Design review of a minibinder against an alphaproteobacterial acylphosphatase

An arginine, set where a glycine-rich loop turns into a helix, is the landmark of this site on acylphosphatase from Alphaproteobacteria. The helix runs on with alanines, a tryptophan and an aspartate, and a strand from near the C-terminus lies alongside it. The binder is a helical miniprotein of 78 residues. All structures and binding effects described here come from computation, with no measurement behind them.

Target sequence: MTHTLHLVIHGRVQGVGYRAWCADEAVSRGLSGFVRNRREGTVEAVISGPSEAVAAMLEACRSGPAHAHVERIEEALAEAPPAGTGFRVAATV

Starting binder sequence: ELEGFKKFMRSQLRYLARSENPYVREKAKKLLEKLESASEEELERGYKKFKKGHEEIDKLPADNEEELIELLVRIYFQ

Predicted starting complex, target first:
Amino acid sequence: MTHTLHLVIHGRVQGVGYRAWCADEAVSRGLSGFVRNRREGTVEAVISGPSEAVAAMLEACRSGPAHAHVERIEEALAEAPPAGTGFRVAATV
Amino acid sequence: ELEGFKKFMRSQLRYLARSENPYVREKAKKLLEKLESASEEELERGYKKFKKGHEEIDKLPADNEEELIELLVRIYFQ
């Protein structure tokens, strides 16, 4: 029932409002987790919730906000949902 | 074009409207109302400004919500 995905999003995805878009989209879909920039230039996200909503969110992440250019997404099942509730923008690592 | 841009701005402002910073939160709510009531002419003008100014967005740190909202005001709402 609950599905948790770990995503690493490649492309022109930093500095284009991706994280705020991602957080807004995830909240709209009732998902918990976080999104953050990584210093190597990727966006990392953990999304958790009903499996259909997680799948739809992943599809939305392939497009991202209007000015992003997503080249590929590495996805993996996560063993556990993120701690806490809600969806947040986390510090860059 | 304009609908995609409006959708983008909506996502940024809705995120900021959830801010724990009361200044950011309240300002984002007011700007969201302004965005939703904007005429097509106002949206076109803002889109042209945004296209010129989006490079500054590329440099904002993730956690600087005050700078983000002030940048959006400068490049779109002014």

In the starting model, the binder's first helix supplies most of the interface. Its Phe8 rests on target Pro65, Ser11 on Trp21 and Asp24, Tyr15 on Ala20, Ala23 and Val89, and Arg18 on Val27. Binder Gln12 hydrogen-bonds to the backbone of target Gly17, while Arg14 makes a salt bridge with Asp24 and a hydrogen bond to Ser28. From the binder's third helix, Phe50 touches target His67, and Asp58 pairs backbone to backbone with Gly15. Mutations are always in the binder, and each mutant is built from and compared with the working design, the best sequence up to that point.

Q12L/F50N replaces the glutamine bonded to target Gly17 and the phenylalanine lying against target His67. The pair is predicted to be strongly deleterious, and the model finds no reliable way to dock the mutant. Leucine cannot form a side-chain hydrogen bond and asparagine offers less packing surface than a ring, so either loss could be responsible.

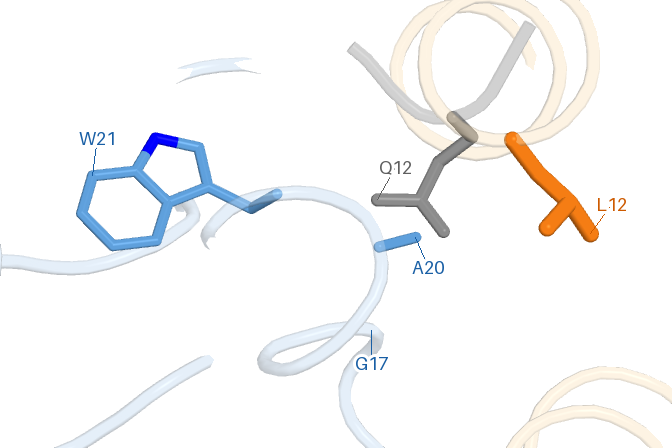
Q12L near target Gly17, Ala20 and Trp21, with the old side chain in gray, the new one in orange and target residues in blue. Only one of the repeated predictions is pictured each time, with dashes for its possible hydrogen bonds; the description keeps to bonds found in a majority of the models.

E1S/Q12H changes the same glutamine along with the N-terminal Glu1, which has no stable contact with the target. Again the predicted effect is strongly deleterious, with no trustworthy pose. Histidine may be unable to reproduce the bond to target Gly17 in this arrangement, although its effect cannot be separated from that of the serine.

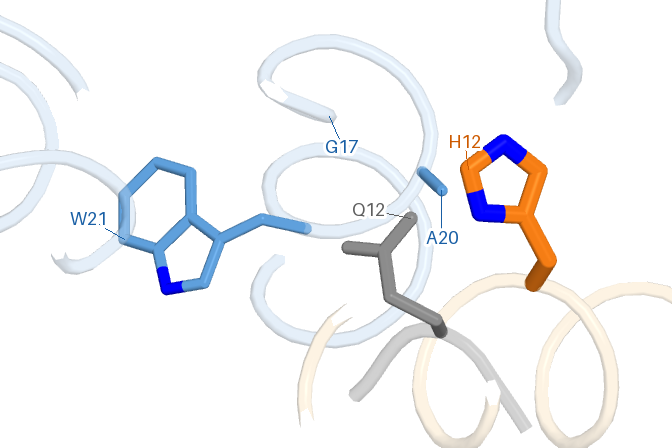
Q12H beside target Gly17, Ala20 and Trp21.

Q12H/P61L combines that histidine, in place of the Gly17-bonded glutamine, with a change at Pro61, a third-helix residue that makes no lasting target contact. This combination is predicted to be beneficial and becomes the working design. His12 packs on target Ala20, and Leu61 settles against Arg19, Ala20 and Val89. The binder shifts as well: its Phe8 moves from target Pro65 to Gly17, Ser11 leaves Trp21 and gains Ala20, Tyr15 reaches Arg88, and Arg14 gives up its bond to Ser28. A plausible reading is that leucine adds a nonpolar anchor and supports a pose that can accommodate histidine, but neither mutation is tested alone.

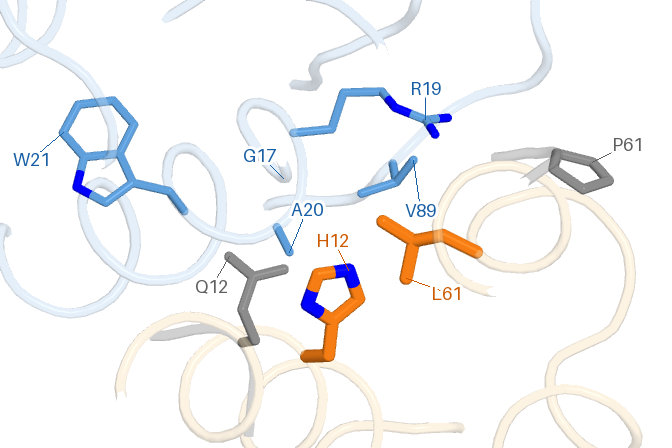
Q12H and P61L with target Gly17, Arg19, Ala20, Trp21 and Val89.

S11N/L31F/E36M alters Ser11, now resting on target Ala20, and two second-helix residues that do not engage the target. The prediction is a beneficial effect, and all three mutations are carried forward. Asn11 keeps Ala20 and also reaches target Trp21, probably because its longer side chain can lay an amide against the indole. Phe31 and Met36 remain out of contact, and this mutant alone cannot apportion the gain.

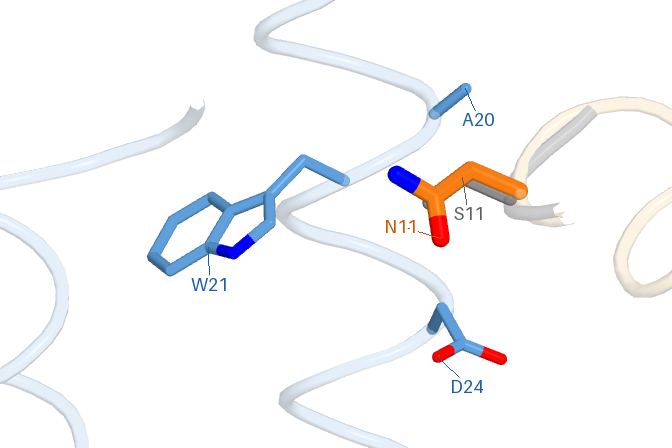
S11N next to target Ala20, Trp21 and Asp24.

Y76F removes a hydroxyl from a fourth-helix residue with no steady target contact. It is predicted to be neutral and is not adopted. The phenylalanine stays clear of the target too, so the interface presumably has little use for either ring.

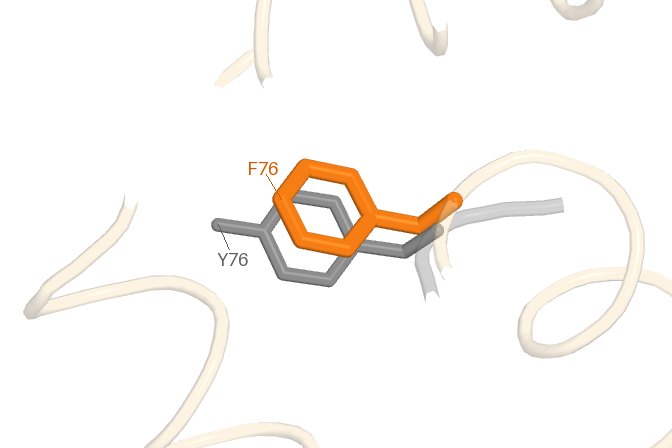
Y76F, with no target residue near enough to be drawn.

Y15M replaces a tyrosine that, in the working design, packs on target Ala23, Arg88 and Val89 and hydrogen-bonds to the Val89 backbone. The computed effect on binding is strongly deleterious. Methionine retains only the packing on Val89. Elsewhere, binder Ala62 gains contact with Val89, while binder His54 loses a hydrogen bond to the backbone of target Gly15. A flexible thioether seems a poor substitute for a broad ring that bridges the target's helix and strand and also carries a hydrogen-bonding group.

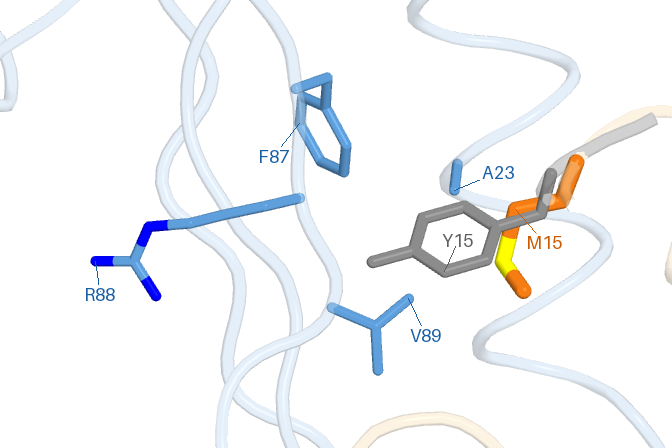
Y15M among target Ala23, Phe87, Arg88 and Val89.

A62Q enlarges an alanine that only grazes target Arg19, Val89, Ala90 and Ala91. The mutation is predicted to be strongly deleterious. Yet Gln62 hydrogen-bonds to target Arg19 and Thr92 and packs on Ala91, so the contacts do not explain the result. Crowding or the cost of burying an amide may contribute, and added bonds are evidently no guarantee of better predicted binding.

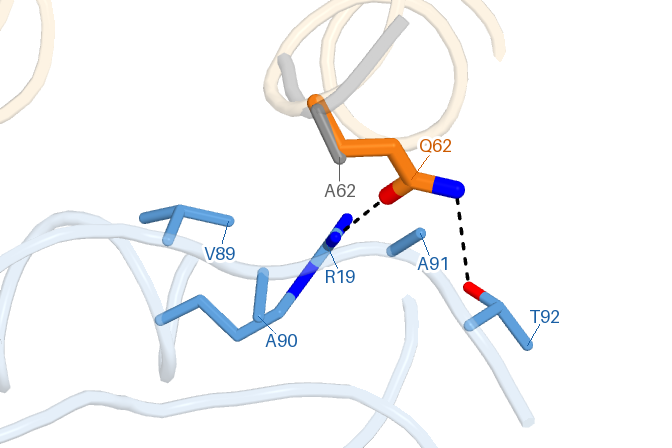
A62Q with target Arg19, Val89, Ala90, Ala91 and Thr92.

F8Y adds a hydroxyl to the ring that lies on target Gly17. This single mutation is predicted to be beneficial and joins the working design. Tyr8 covers target Val16 as well as Gly17. Glycine lets a flat ring come close to the backbone, and the slightly longer tyrosine may fit this loop more fully. No hydrogen bond from the hydroxyl is seen.

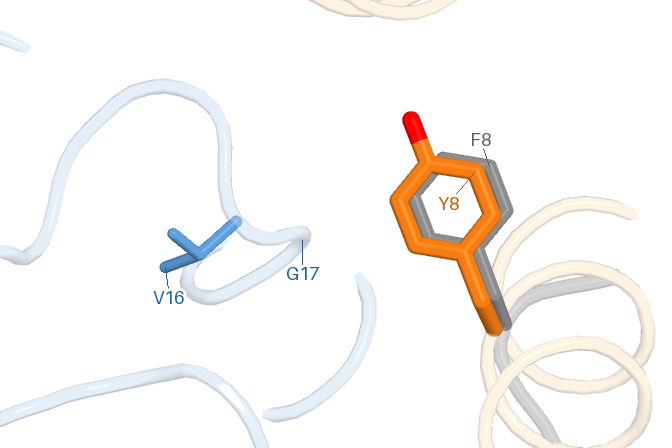
F8Y against target Val16 and Gly17.

Y8F/N11S/V73K reverts the tyrosine on target Val16 and Gly17 and the asparagine on Ala20 and Trp21, and changes the noncontacting Val73. Together these are predicted to be deleterious. Ser11 loses Trp21, a likely contributor, and Lys73 makes no stable contact. Phe8 still touches both Val16 and Gly17 here, so reaching Val16 cannot be the whole of tyrosine's advantage.

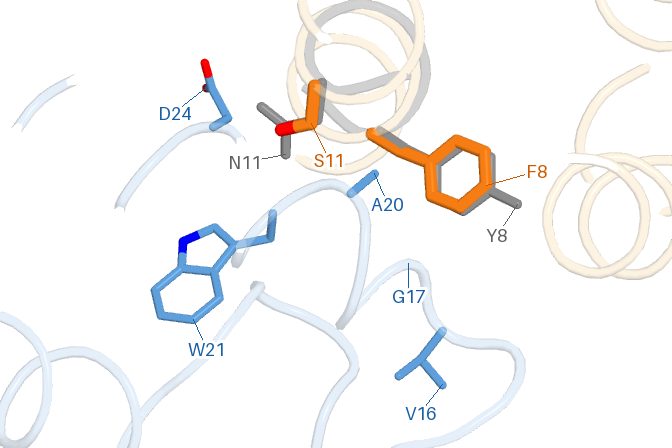
N11S and Y8F with target Val16, Gly17, Ala20, Trp21 and Asp24.

N11S/N21D/E40R shortens the residue on target Ala20 and Trp21 and changes the charge at binder Asn21 and Glu40, neither of which engages the target. A deleterious effect is predicted. Serine holds only Ala20, and the new aspartate and arginine find no partners across the interface to offset that loss.

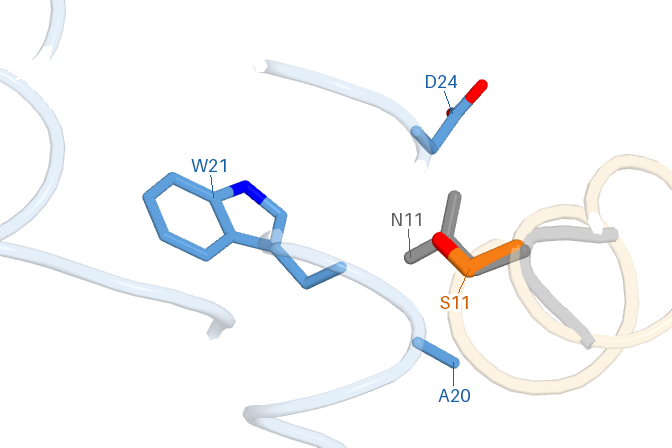
N11S near target Ala20, Trp21 and Asp24.

N11S/G46M pairs the same change at the Ala20 and Trp21 contact with a methionine for Gly46, a third-helix residue that has no steady contact. This mutant also comes out as deleterious in the prediction. Methionine generally suits a helix better than glycine, but it adds no target contact here, and Ser11 again falls short of Trp21.

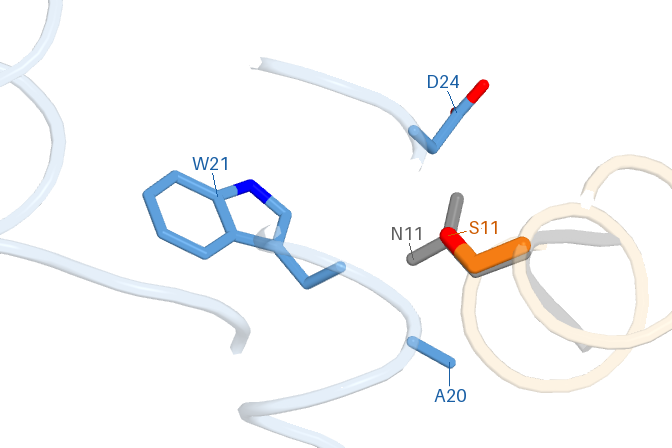
N11S facing target Ala20, Trp21 and Asp24.

N11S/N21D changes the asparagine against target Ala20 and Trp21 and the noncontacting asparagine in a binder loop, leaving Glu40 in place. The predicted effect is deleterious. Asp21 stays off the target and serine touches only Ala20, so the decline does not require E40R, and suspicion falls on position 11.

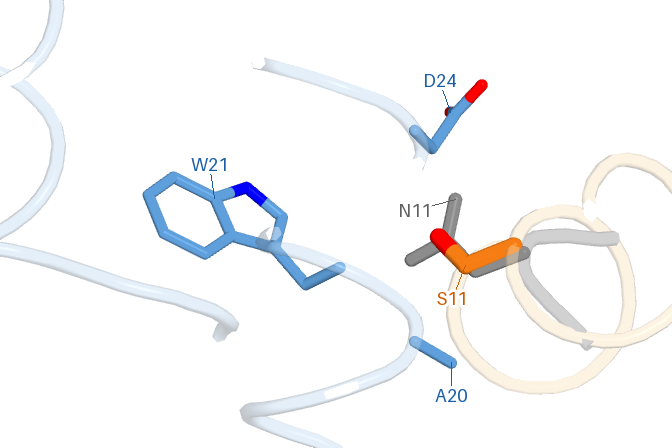
N11S alongside target Ala20, Trp21 and Asp24.

G4A/R18Q/L61I alters Gly4, which brushes target His67; Arg18, which packs on Val27 and hydrogen-bonds to the Phe87 backbone; and Leu61, which sits on Arg19, Ala20 and Val89. The set is predicted to be strongly deleterious, and no dependable complex emerges. Glutamine may be too short to reach Phe87, and isoleucine branches nearer the backbone than leucine, which could spoil the fit. The individual costs are unknown.

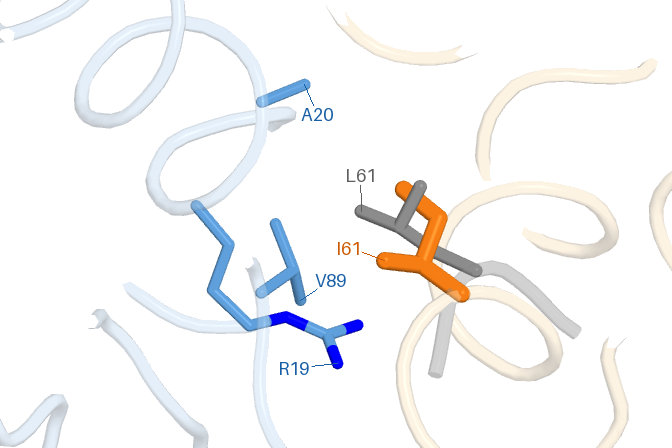
L61I with target Arg19, Ala20 and Val89.

R10F/Y15F/L61M changes Arg10, in marginal contact with target Asp24; Tyr15, packed on Ala23, Arg88 and Val89 and bonded to the Val89 backbone; and Leu61, on Arg19, Ala20 and Val89. The model rates this as strongly deleterious and cannot place the binder with confidence. Phe15 keeps the ring but lacks the hydroxyl, which would fit a need for that backbone bond. Removing a positive charge near Asp24 or making position 61 more flexible could also contribute.

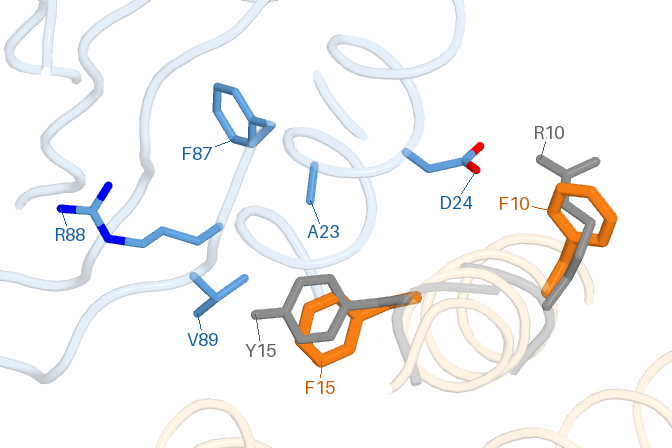
Y15F and R10F near target Ala23, Asp24, Phe87, Arg88 and Val89.

Y15K/D58T replaces the same strand-contacting tyrosine together with Asp58. In the working design, this aspartate packs on target Gly15 and hydrogen-bonds to its backbone, engages Arg19 through a salt bridge and a bond from its own backbone, and hydrogen-bonds to Asn37. The prediction is strongly deleterious, with the binding mode left unresolved. Lysine would put a positive charge near target Arg88 in place of a ring, and threonine cannot balance the charge of Arg19, so both halves of the interface probably suffer.

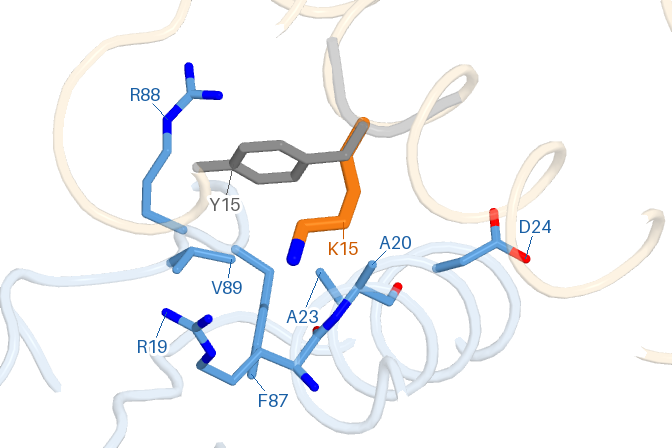
Y15K, laid onto the working design's pose, with target Arg19, Ala20, Ala23, Asp24, Phe87, Arg88 and Val89.

Y8F/N11S/N21D revisits the residues on target Val16 and Gly17 and on Ala20 and Trp21, plus the noncontacting loop asparagine. It is predicted to be strongly deleterious. Phe8 now touches only Gly17, and Ser11 only Ala20. The drop is larger than for N11S/N21D, which differs only at position 8, supporting a preference for tyrosine there.

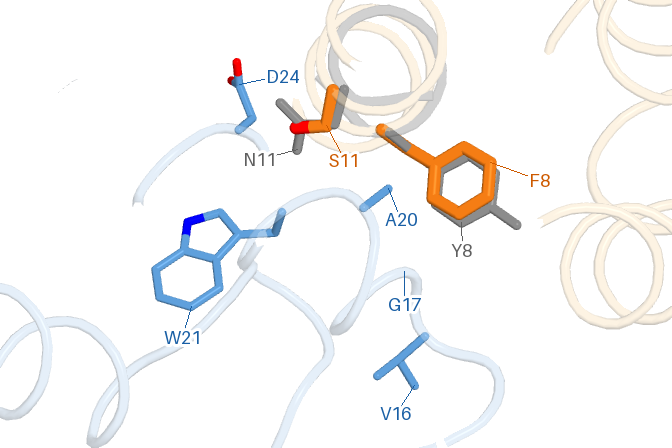
N11S and Y8F beside target Val16, Gly17, Ala20, Trp21 and Asp24.

N11S by itself shortens the side chain that spans target Ala20 and Trp21. The isolated mutation is predicted to be deleterious. Serine keeps Ala20 and loses Trp21, as in the combinations containing it. This establishes a computed preference for asparagine over serine, most likely for its reach to the tryptophan, while leaving open whether Phe31 and Met36 help.

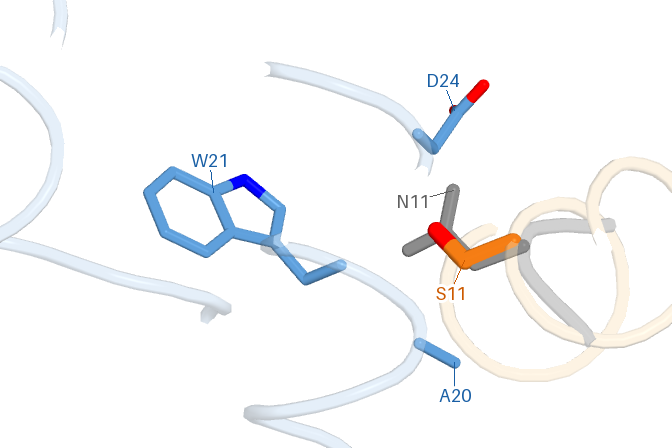
N11S with target Ala20, Trp21 and Asp24.

Y8I/L61I/A62Q changes the ring on target Val16 and Gly17, the leucine on Arg19, Ala20 and Val89, and the alanine at the edge of that patch. A strongly deleterious effect is computed, and the mutant has no credible docked position. A62Q already carries a large predicted penalty alone, so little can be concluded about the isoleucines, though Ile8 lacks a flat face to lay on the loop.

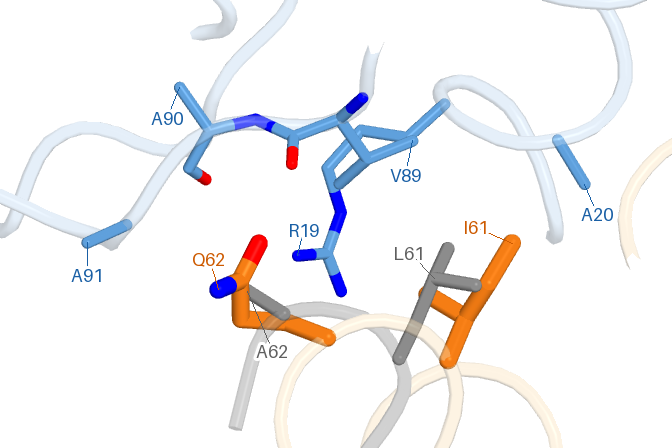
A62Q and L61I among target Arg19, Ala20, Val89, Ala90 and Ala91.

D58N neutralizes the aspartate that engages target Gly15, Arg19 and Asn37 while keeping nearly the same shape. The change is predicted to be deleterious. Asn58 still packs on Gly15 and bonds to Arg19 through its backbone, but the salt bridge and the hydrogen bonds to Gly15 and Asn37 disappear. The site appears to call for a carboxylate, which both offsets the arginine's charge and accepts bonds from the surrounding donors.

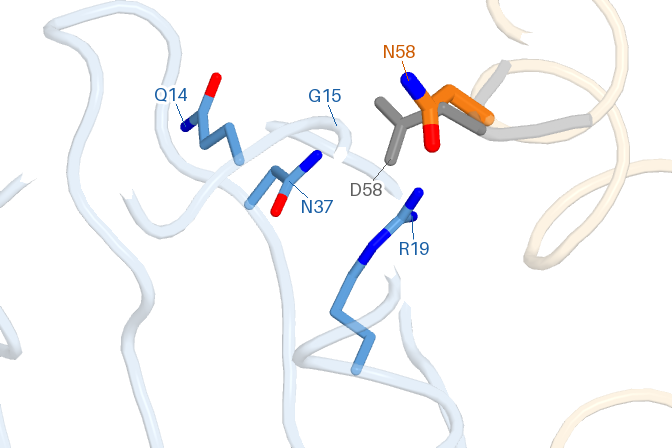
D58N with target Gln14, Gly15, Arg19 and Asn37.

The best design overall is the one reached with F8Y, carrying F8Y/S11N/Q12H/L31F/E36M/P61L relative to the start. It is predicted to bind far better than the starting binder, and its interface is modelled with confidence.

Final binder sequence: ELEGFKKYMRNHLRYLARSENPYVREKAKKFLEKLMSASEEELERGYKKFKKGHEEIDKLLADNEEELIELLVRIYFQ

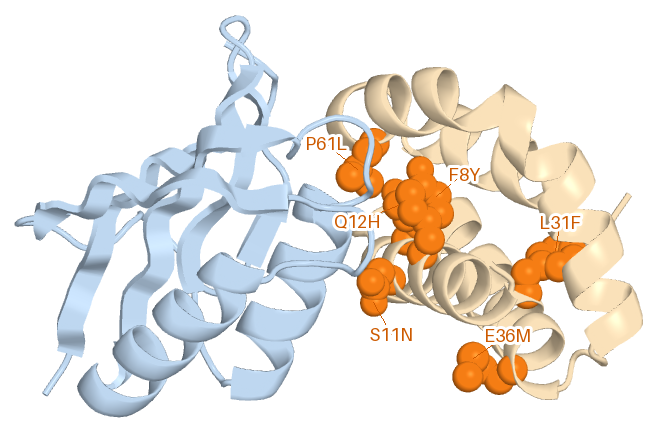
The final complex, with the target in pale blue, the binder in pale orange and the side chains that differ from the start as orange spheres.

For this target, the predictions favor a binder that brings a carboxylate to the arginine and packs closely on the neighboring loop, helix and strand. Binder Asp58 serves target Arg19, Gly15 and Asn37. Tyr15 spans target Ala23, Arg88 and Val89 and bonds to the strand's backbone, Tyr8 covers Val16 and Gly17, and Asn11 reaches across Ala20 to Trp21. Single mutations support each of these choices. Leu61, nonpolar against target Arg19, Ala20 and Val89, and His12, on Ala20, are favored as a pair. Binder Arg14 on target Asp24 and Arg18 on Val27 and Phe87 complete the modelled interface, though neither is tested alone.

The predictions argue against neutralizing position 58, replacing either interface tyrosine, shortening position 11 to serine, or enlarging Ala62 to glutamine, even when the larger residue offers new hydrogen bonds.